Substitutions in a nanobody against ribonuclease P protein

The target was the ribonuclease P protein component from a Bacteroidales bacterium.

Target sequence: MDLSYPKSVRLHLRKDLEDLFTGENVFYNSLFKVYYRKTEDIGYSRFAVTVPKKNFKRAVHRNLLKRRVKESIRLNRSFLPEGRNFDFLLVYRVNEINNYAQIEAMVRNVFKCSKLLEK

Starting nanobody, numbered sequentially rather than by an antibody scheme: QVQLQESGGGLVQAGGSLRLSCAASGRTSSNYIFGWFRKAPGKEREFVAAILSSGGSTYYADSVKGRFAFSRDNAKNTVYLQMNSLKPEDTAVYYCVAGLFFFPGRNFEGGLDYWGQGTQVTVSS

Predicted complex (target, then binder):
């Protein structure tokens, strides 16, 4: 499994993000609100990460949290079900700066969610 | 394994207030989402509220939004449901629940796998 985080796995196109926000595919775990959609035929999953400014006014904190989440994605996306690719938006929905281990555990938990196995 | 114990139920007149508590014990984790469901006689159980980790978002059923407030004390492994402006239709057994996920868009289908034994709330008219 390629553990890099190349630009192609970054979900950044405005139309794709708008489609994701308007969809009905949402779940939560203890740290994240997760928007997702199954993608057709690009062969890999794409990711976007948001840390809302209303919860963290200092950019240094938002960037720290984004980095921890993105690194967790990079190291753990192999836990996604084989043969299934998704667009994901992970929104950090708590007011506390969690350490890397807790963030990584909850990112891994996202990729193991039973909703990702539904047809 | 997680054990959940509810308390604070009882009899109250319409318009009154109650505060439910749910203490978690056993193999607990800050990673759990907590929630409340209720079951009235002759009705299917229904979602009431969910709370993410400390400082996390709360989510409410439309029937209780604005009247109920859910909070979490991670230091005590306890969650609280403040129920205000109670109505006779709020009468039910209230169950504390916990799990790794919350699925709000489909009458809550899973992800909260541990259930308490329930506490009776009765609202008289």
């Amino acid at each position: 499994m390629d553990l890099s985080y190349p630009k192609s796995v970054r979900l950044h196109l405005r139309k794709d993000l708008e489609d994701l926000f308007t969809g009905e595919n949402v779940f939560y775990n203890s740290l994240f609100k997760v928007y997702y959609r199954k993608t057709e035929d690009i062969g890999y999953s794409r990711f976007a990460v948001t840390v809302p400014k209303k919860n963290f006014k200092r950019a240094v904190h938002r960037n720290l949290l984004k980095r921890r989440v993105k690194e967790s994605i990079r190291l753990n996306r192999s836990f996604l079900p084989e043969g299934r690719n998704f667009d994901f938006l992970l929104v950090y929905r708590v007011n506390e700066i969690n350490n890397y281990a807790q963030i990584e555990a909850m990112v891994r938990n996202v990729f193991k969610c039973s909703k990702l196995l539904e047809k | 394994q997680v054990q959940l114990q509810e308390s604070g139920g009882g009899l109250v007149q319409a318009g009154g207030s109650l505060r439910l508590s749910c203490a978690a014990s056993g193999r607990t984790s800050s990673n759990y989402i907590f929630g409340w469901f209720r079951k009235a006689p002759g009705k299917e159980r229904e979602f009431v509220a969910a709370i993410l980790s400390s400082g996390g978002s709360t989510y409410y059923a439309d029937s209780v939004k604005g009247r109920f407030a859910f909070s979490r004390d991670n230091a005590k492994n306890t969650v609280y449901l403040q129920m205000n402006s109670l109505k006779p239709e709020d009468t039910a057994v209230y169950y504390c629940v916990a799990g790794l996920f919350f699925f709000p868009g489909r009458n809550f289908e899973g992800g909260l796998d541990y259930w308490g034994q329930g506490t009776q709330v009765t609202v008289s008219s």

All the structures and binding effects described here were computed, and none was measured.

The first design made two substitutions in CDR3, L to I at position 100 and F to Y at position 102. L100 had only grazed target Y28, N29, S30 and N109, while F102 lay against Y28 and shared a main-chain hydrogen bond with it. The predicted binding outlook was negative, and the starting sequence remained the template. The variant could not be placed reliably on the target. The added hydroxyl or the altered branching may have disturbed the loop, but the two effects could not be separated.

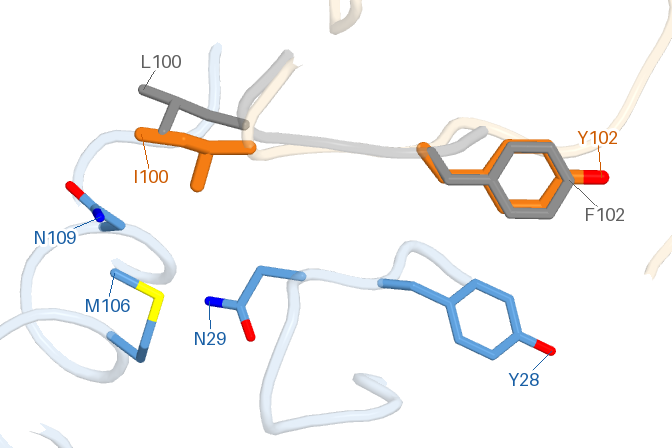
L to I at position 100 and F to Y at position 102, with old side chains gray, new ones orange, and target Y28, N29, M106 and N109 blue. Only one of the repeated predictions is pictured each time, with dashes for its possible hydrogen bonds; the description keeps to bonds found in a majority of the models.

Next came F to V at position 101 in CDR3, where the ring had touched target F27, N29, N109 and C113. The complex was predicted to be tighter, and this design became the template. Valine kept only F27 and C113, but the surrounding contacts rearranged. Binder F103 traded target C113 for L117, binder L52 traded target S30 for R93, and binder N31 gained a hydrogen bond to S30. A compact hydrophobic residue probably let its neighbors settle better.

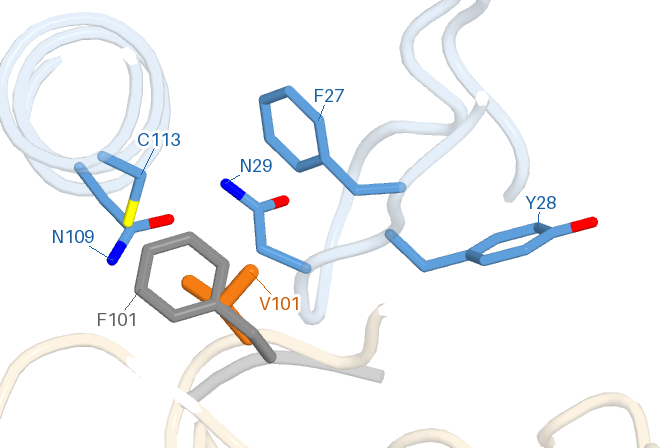
F to V at position 101, with target F27, Y28, N29, N109 and C113.

N to R at position 107 altered a CDR3 residue with no persistent target contact. The computed call was that binding went down, and the template was kept. Arginine found no stable partner either, so the contacts did not explain the loss.

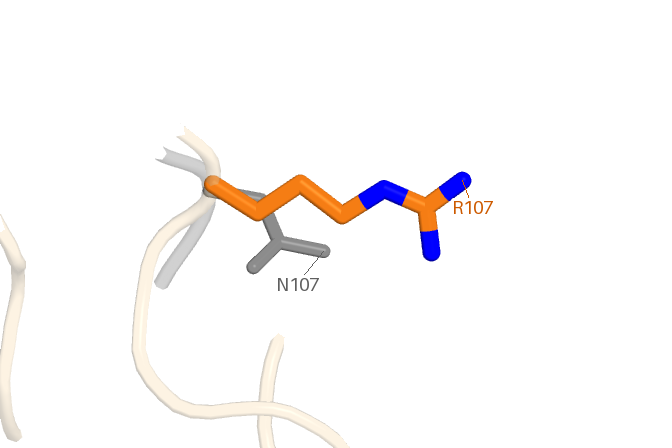
N to R at position 107, with no target residue near enough to draw.

G to R at position 110 added a side chain where CDR3 had just brushed target L116. The modelled outlook for binding was positive, and the substitution was carried forward. Arginine lay against L116 and hydrogen-bonded to its backbone, and binder F103 now reached L116 too. A long side chain ending in hydrogen-bond donors plausibly helped secure the target's C-terminal segment.

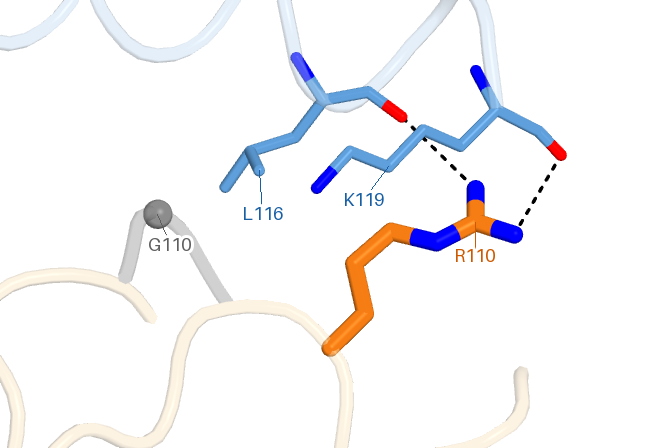
G to R at position 110, with the old binder laid onto the new pose beside target L116 and K119.

The following design paired N to D at position 31 in CDR1 with F to W at position 108 in CDR3. N31 had hydrogen-bonded to target S30 and touched target M106, whereas F108 made no lasting contact. The variant was predicted to bind more tightly and became the template. Aspartate kept the same partners, tryptophan gained none, and a hydrogen bond from binder S57 to target R93 disappeared. Negative charge might suit this basic target, but the contacts neither explained the gain nor assigned it to one substitution.

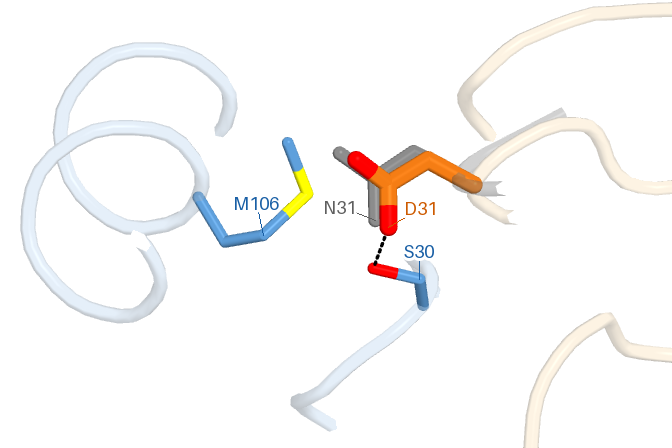
N to D at position 31, with target S30 and M106.

S to D at position 57 changed a CDR2 residue at the edge of target R93. Here the prediction was for essentially flat binding, so serine stayed. Aspartate formed a salt bridge with R93, but binder S54 lost its backbone hydrogen bond to that arginine and its contact with target V94. The gain and losses seem to have cancelled.

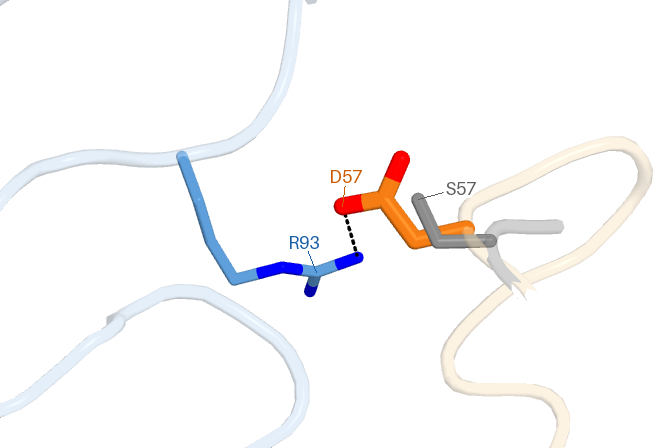
S to D at position 57, with target R93.

Another design combined S to R at position 53 in CDR2 with N to H at position 107. S53 had lightly touched target S30 and R93, and N107 by now skimmed target E118. The predicted outlook was strongly negative, and neither was kept. R53 rested on S30 and formed a salt bridge with target E96, while H107 had no regular partner. However, binder S54 again lost its hold on target R93 and V94, and binder R110 lost a salt bridge to E118. These losses may have outweighed the new ion pair.

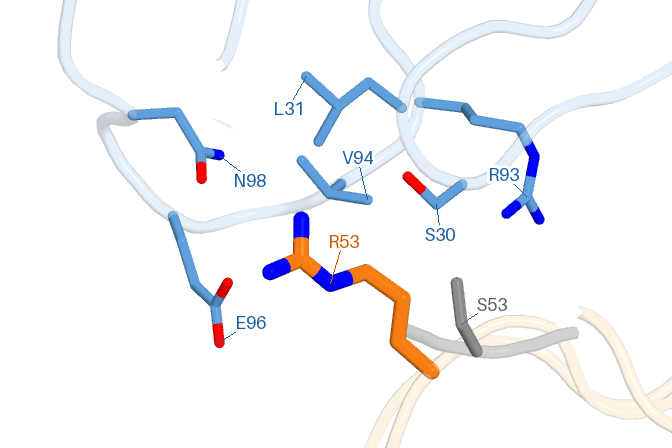
S to R at position 53, with target S30, L31, R93, V94, E96 and N98.

V to Y at position 101 was then tried with F to L at position 103. Both old CDR3 residues had leaned on target F27, with V101 also meeting target C113 and F103 covering target L116 and L117. The modelled complex was far weaker than that of the template, which was retained. The binder shifted, with tyrosine contacting target N109, C113 and L116, and leucine keeping only F27. Binder Y59 also lost its hydrogen bond to target Y28. This patch probably preferred a small residue at 101 and a ring at 103, although the latter was never changed alone.

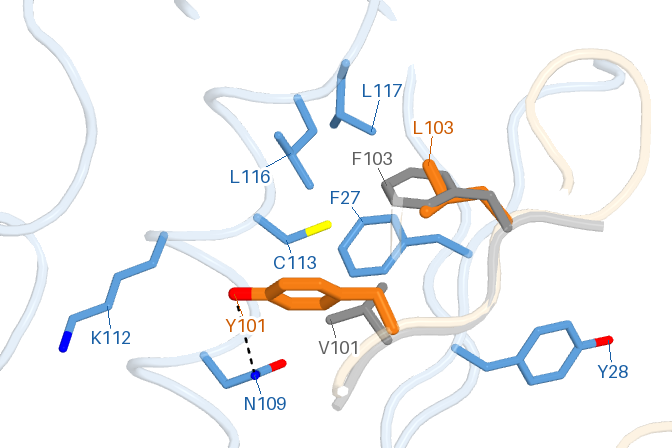
V to Y at position 101 and F to L at position 103, with target F27, N109, C113, L116 and L117 among the residues drawn.

F to M at position 102 replaced the residue that engaged target Y28 through both packing and a main-chain hydrogen bond. The call was for a large drop in predicted binding, so phenylalanine stayed. Methionine preserved both interactions, but the hydrogen bond from binder Y59 to Y28 was lost. A flexible chain presumably supported the target's tyrosine less well than a rigid, flat ring.

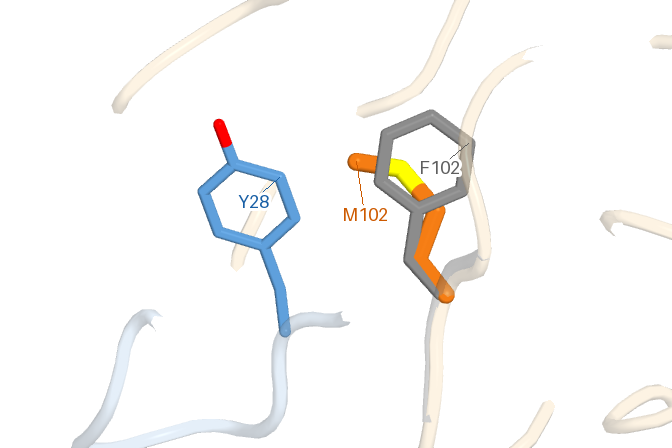
F to M at position 102, with target Y28.

Three substitutions came together next: L to V at position 52 and Y to T at position 59, both in CDR2, and F to I at position 102. All three old residues had pressed against target Y28, with Y59 also hydrogen-bonding to it and L52 reaching target R93. The computed binding outlook was very poor, and the template stood. No dependable binding mode emerged. Smaller, beta-branched side chains likely dismantled the enclosure around Y28, though their individual shares were unknown.

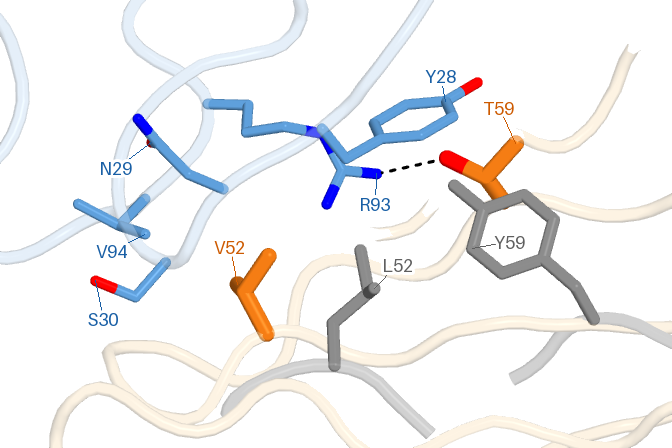
L to V at position 52 and Y to T at position 59, with target Y28, N29, S30, R93 and V94.

R to Y at position 110 exchanged the arginine that bonded to the backbone of target L116 and paired with target E118. The variant was expected to bind far less tightly and was set aside. Its placement was too uncertain to read contacts from, but tyrosine lacks arginine's charge and flexible reach, which probably mattered here.

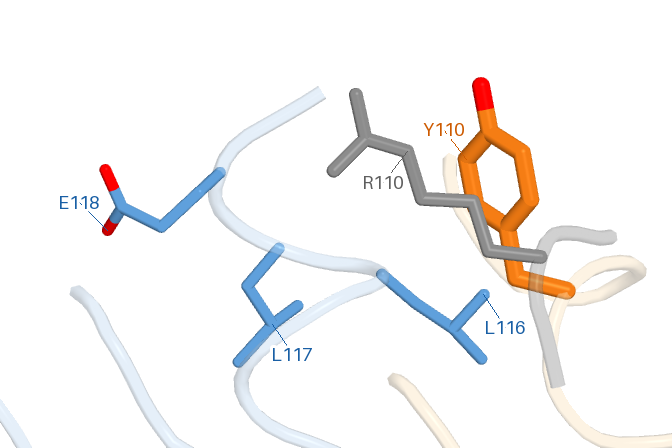
R to Y at position 110, with target L116, L117 and E118.

A further design made Y to L at position 32 in CDR1, along with G to S at position 99 and N to R at position 107 in CDR3. Y32 and G99 had no consistent target contacts, and N107 only glanced off target E118. The prediction put binding up, and all three entered the template. L32 and S99 remained without partners, while R107 formed a hydrogen bond to target Y36 and a salt bridge with E118. Those bonds were a tempting explanation, but the same arginine alone had lowered predicted binding earlier. The intervening or accompanying substitutions may have positioned it differently, so the credit belonged to the combination.

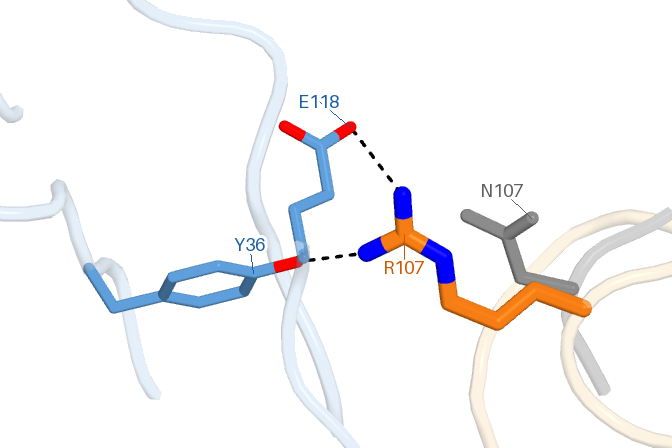
N to R at position 107, with target Y36 and E118.

L to D at position 52 replaced the leucine lying against target Y28 and R93. The outlook for modelled binding was sharply negative, and leucine was retained. No trustworthy arrangement of the complex was found. Despite the nearby arginine, this site seemed to need nonpolar packing, and partly burying a carboxylate would be costly.

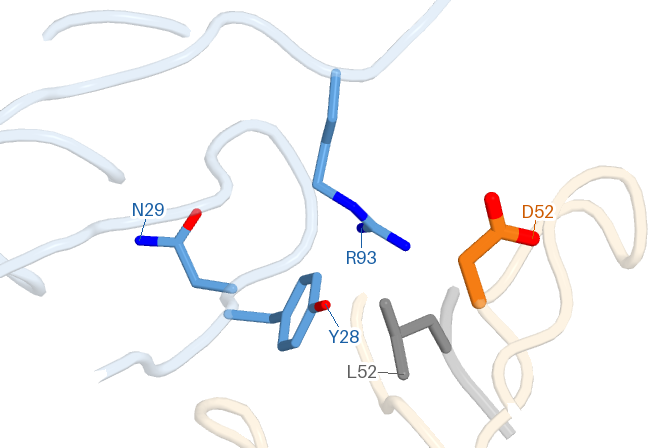
L to D at position 52, with target Y28, N29 and R93.

S to D at position 57 recurred on the updated template, where serine still scarcely reached target R93. The complex was predicted to be about as tight as before, and the substitution was not adopted. The salt bridge formed again, this time without losses elsewhere, so the earlier trade at binder S54 was unlikely to be the whole explanation. The ion pair may barely have repaid the cost of displacing water from both charges.

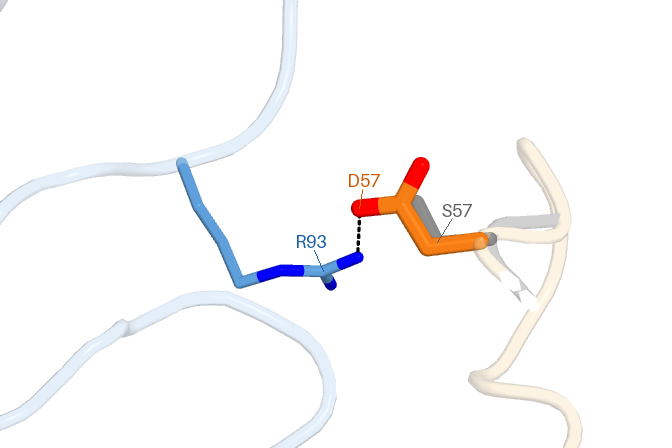
S to D at position 57, shown beside target R93.

G to A at position 111 was combined with L to A at position 112 in CDR3. G111 had marginal contact with target L116, and L112 had no sustained contact. The computed call was roughly unchanged binding, and the template was kept. Neither alanine added an interaction, and binder R110 lost its hydrogen bond to the L116 backbone, suggesting that this bond alone did not account for the arginine's value.

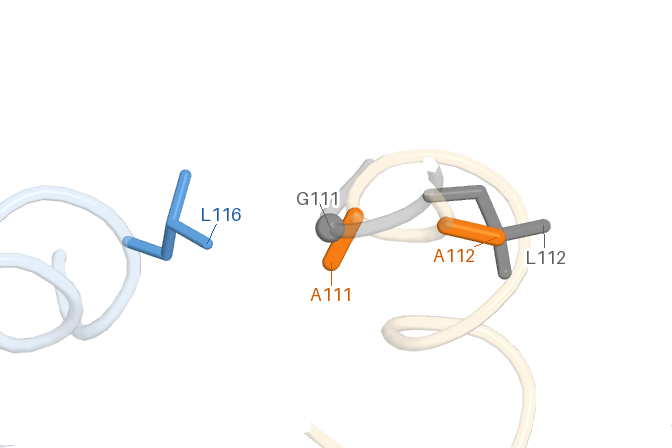
G to A at position 111 and L to A at position 112, with target L116.

The best design therefore carried N to D at position 31, Y to L at 32, G to S at 99, F to V at 101, N to R at 107, F to W at 108 and G to R at 110. It was predicted to bind far better than the starting nanobody, with a confidently modelled interface.

Final sequence: QVQLQESGGGLVQAGGSLRLSCAASGRTSSDLIFGWFRKAPGKEREFVAAILSSGGSTYYADSVKGRFAFSRDNAKNTVYLQMNSLKPEDTAVYYCVASLVFFPGRRWERGLDYWGQGTQVTVSS

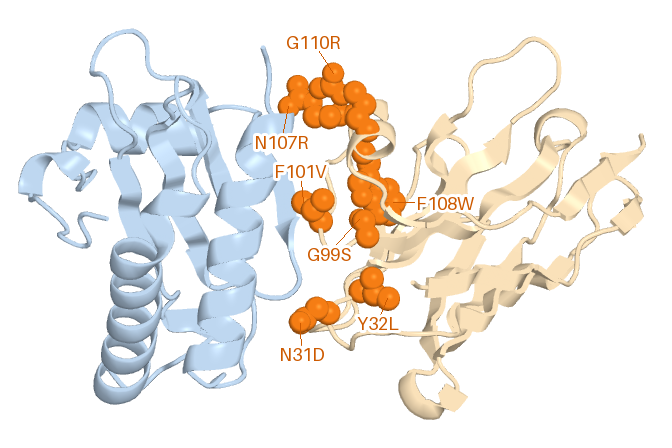
The whole final complex, with the target pale blue, the binder pale orange, and side chains that differ from the start as orange spheres.

Overall, the predictions favored a hydrophobic grip on the target strand bearing F27 and Y28. Binder L52, Y59, F102 and P104 surrounded Y28, with F102 also pairing with its backbone. Beside F27, the preference was for a small valine at 101, against target C113, and probably an aromatic ring at 103, reaching target L116 and L117.

Around that core they favored arginine at 110 beside target L116 and, in the final sequence context, arginine at 107 toward target Y36 and E118. Small polar residues completed the rim, with binder D31 at target S30 and binder S54 at target R93 and V94. The predictions argued against a large ring at 101, replacing phenylalanine at 102, aspartate at 52 and tyrosine at 110. Designs that added salt bridges from CDR2 to target R93 or E96 brought no predicted gain.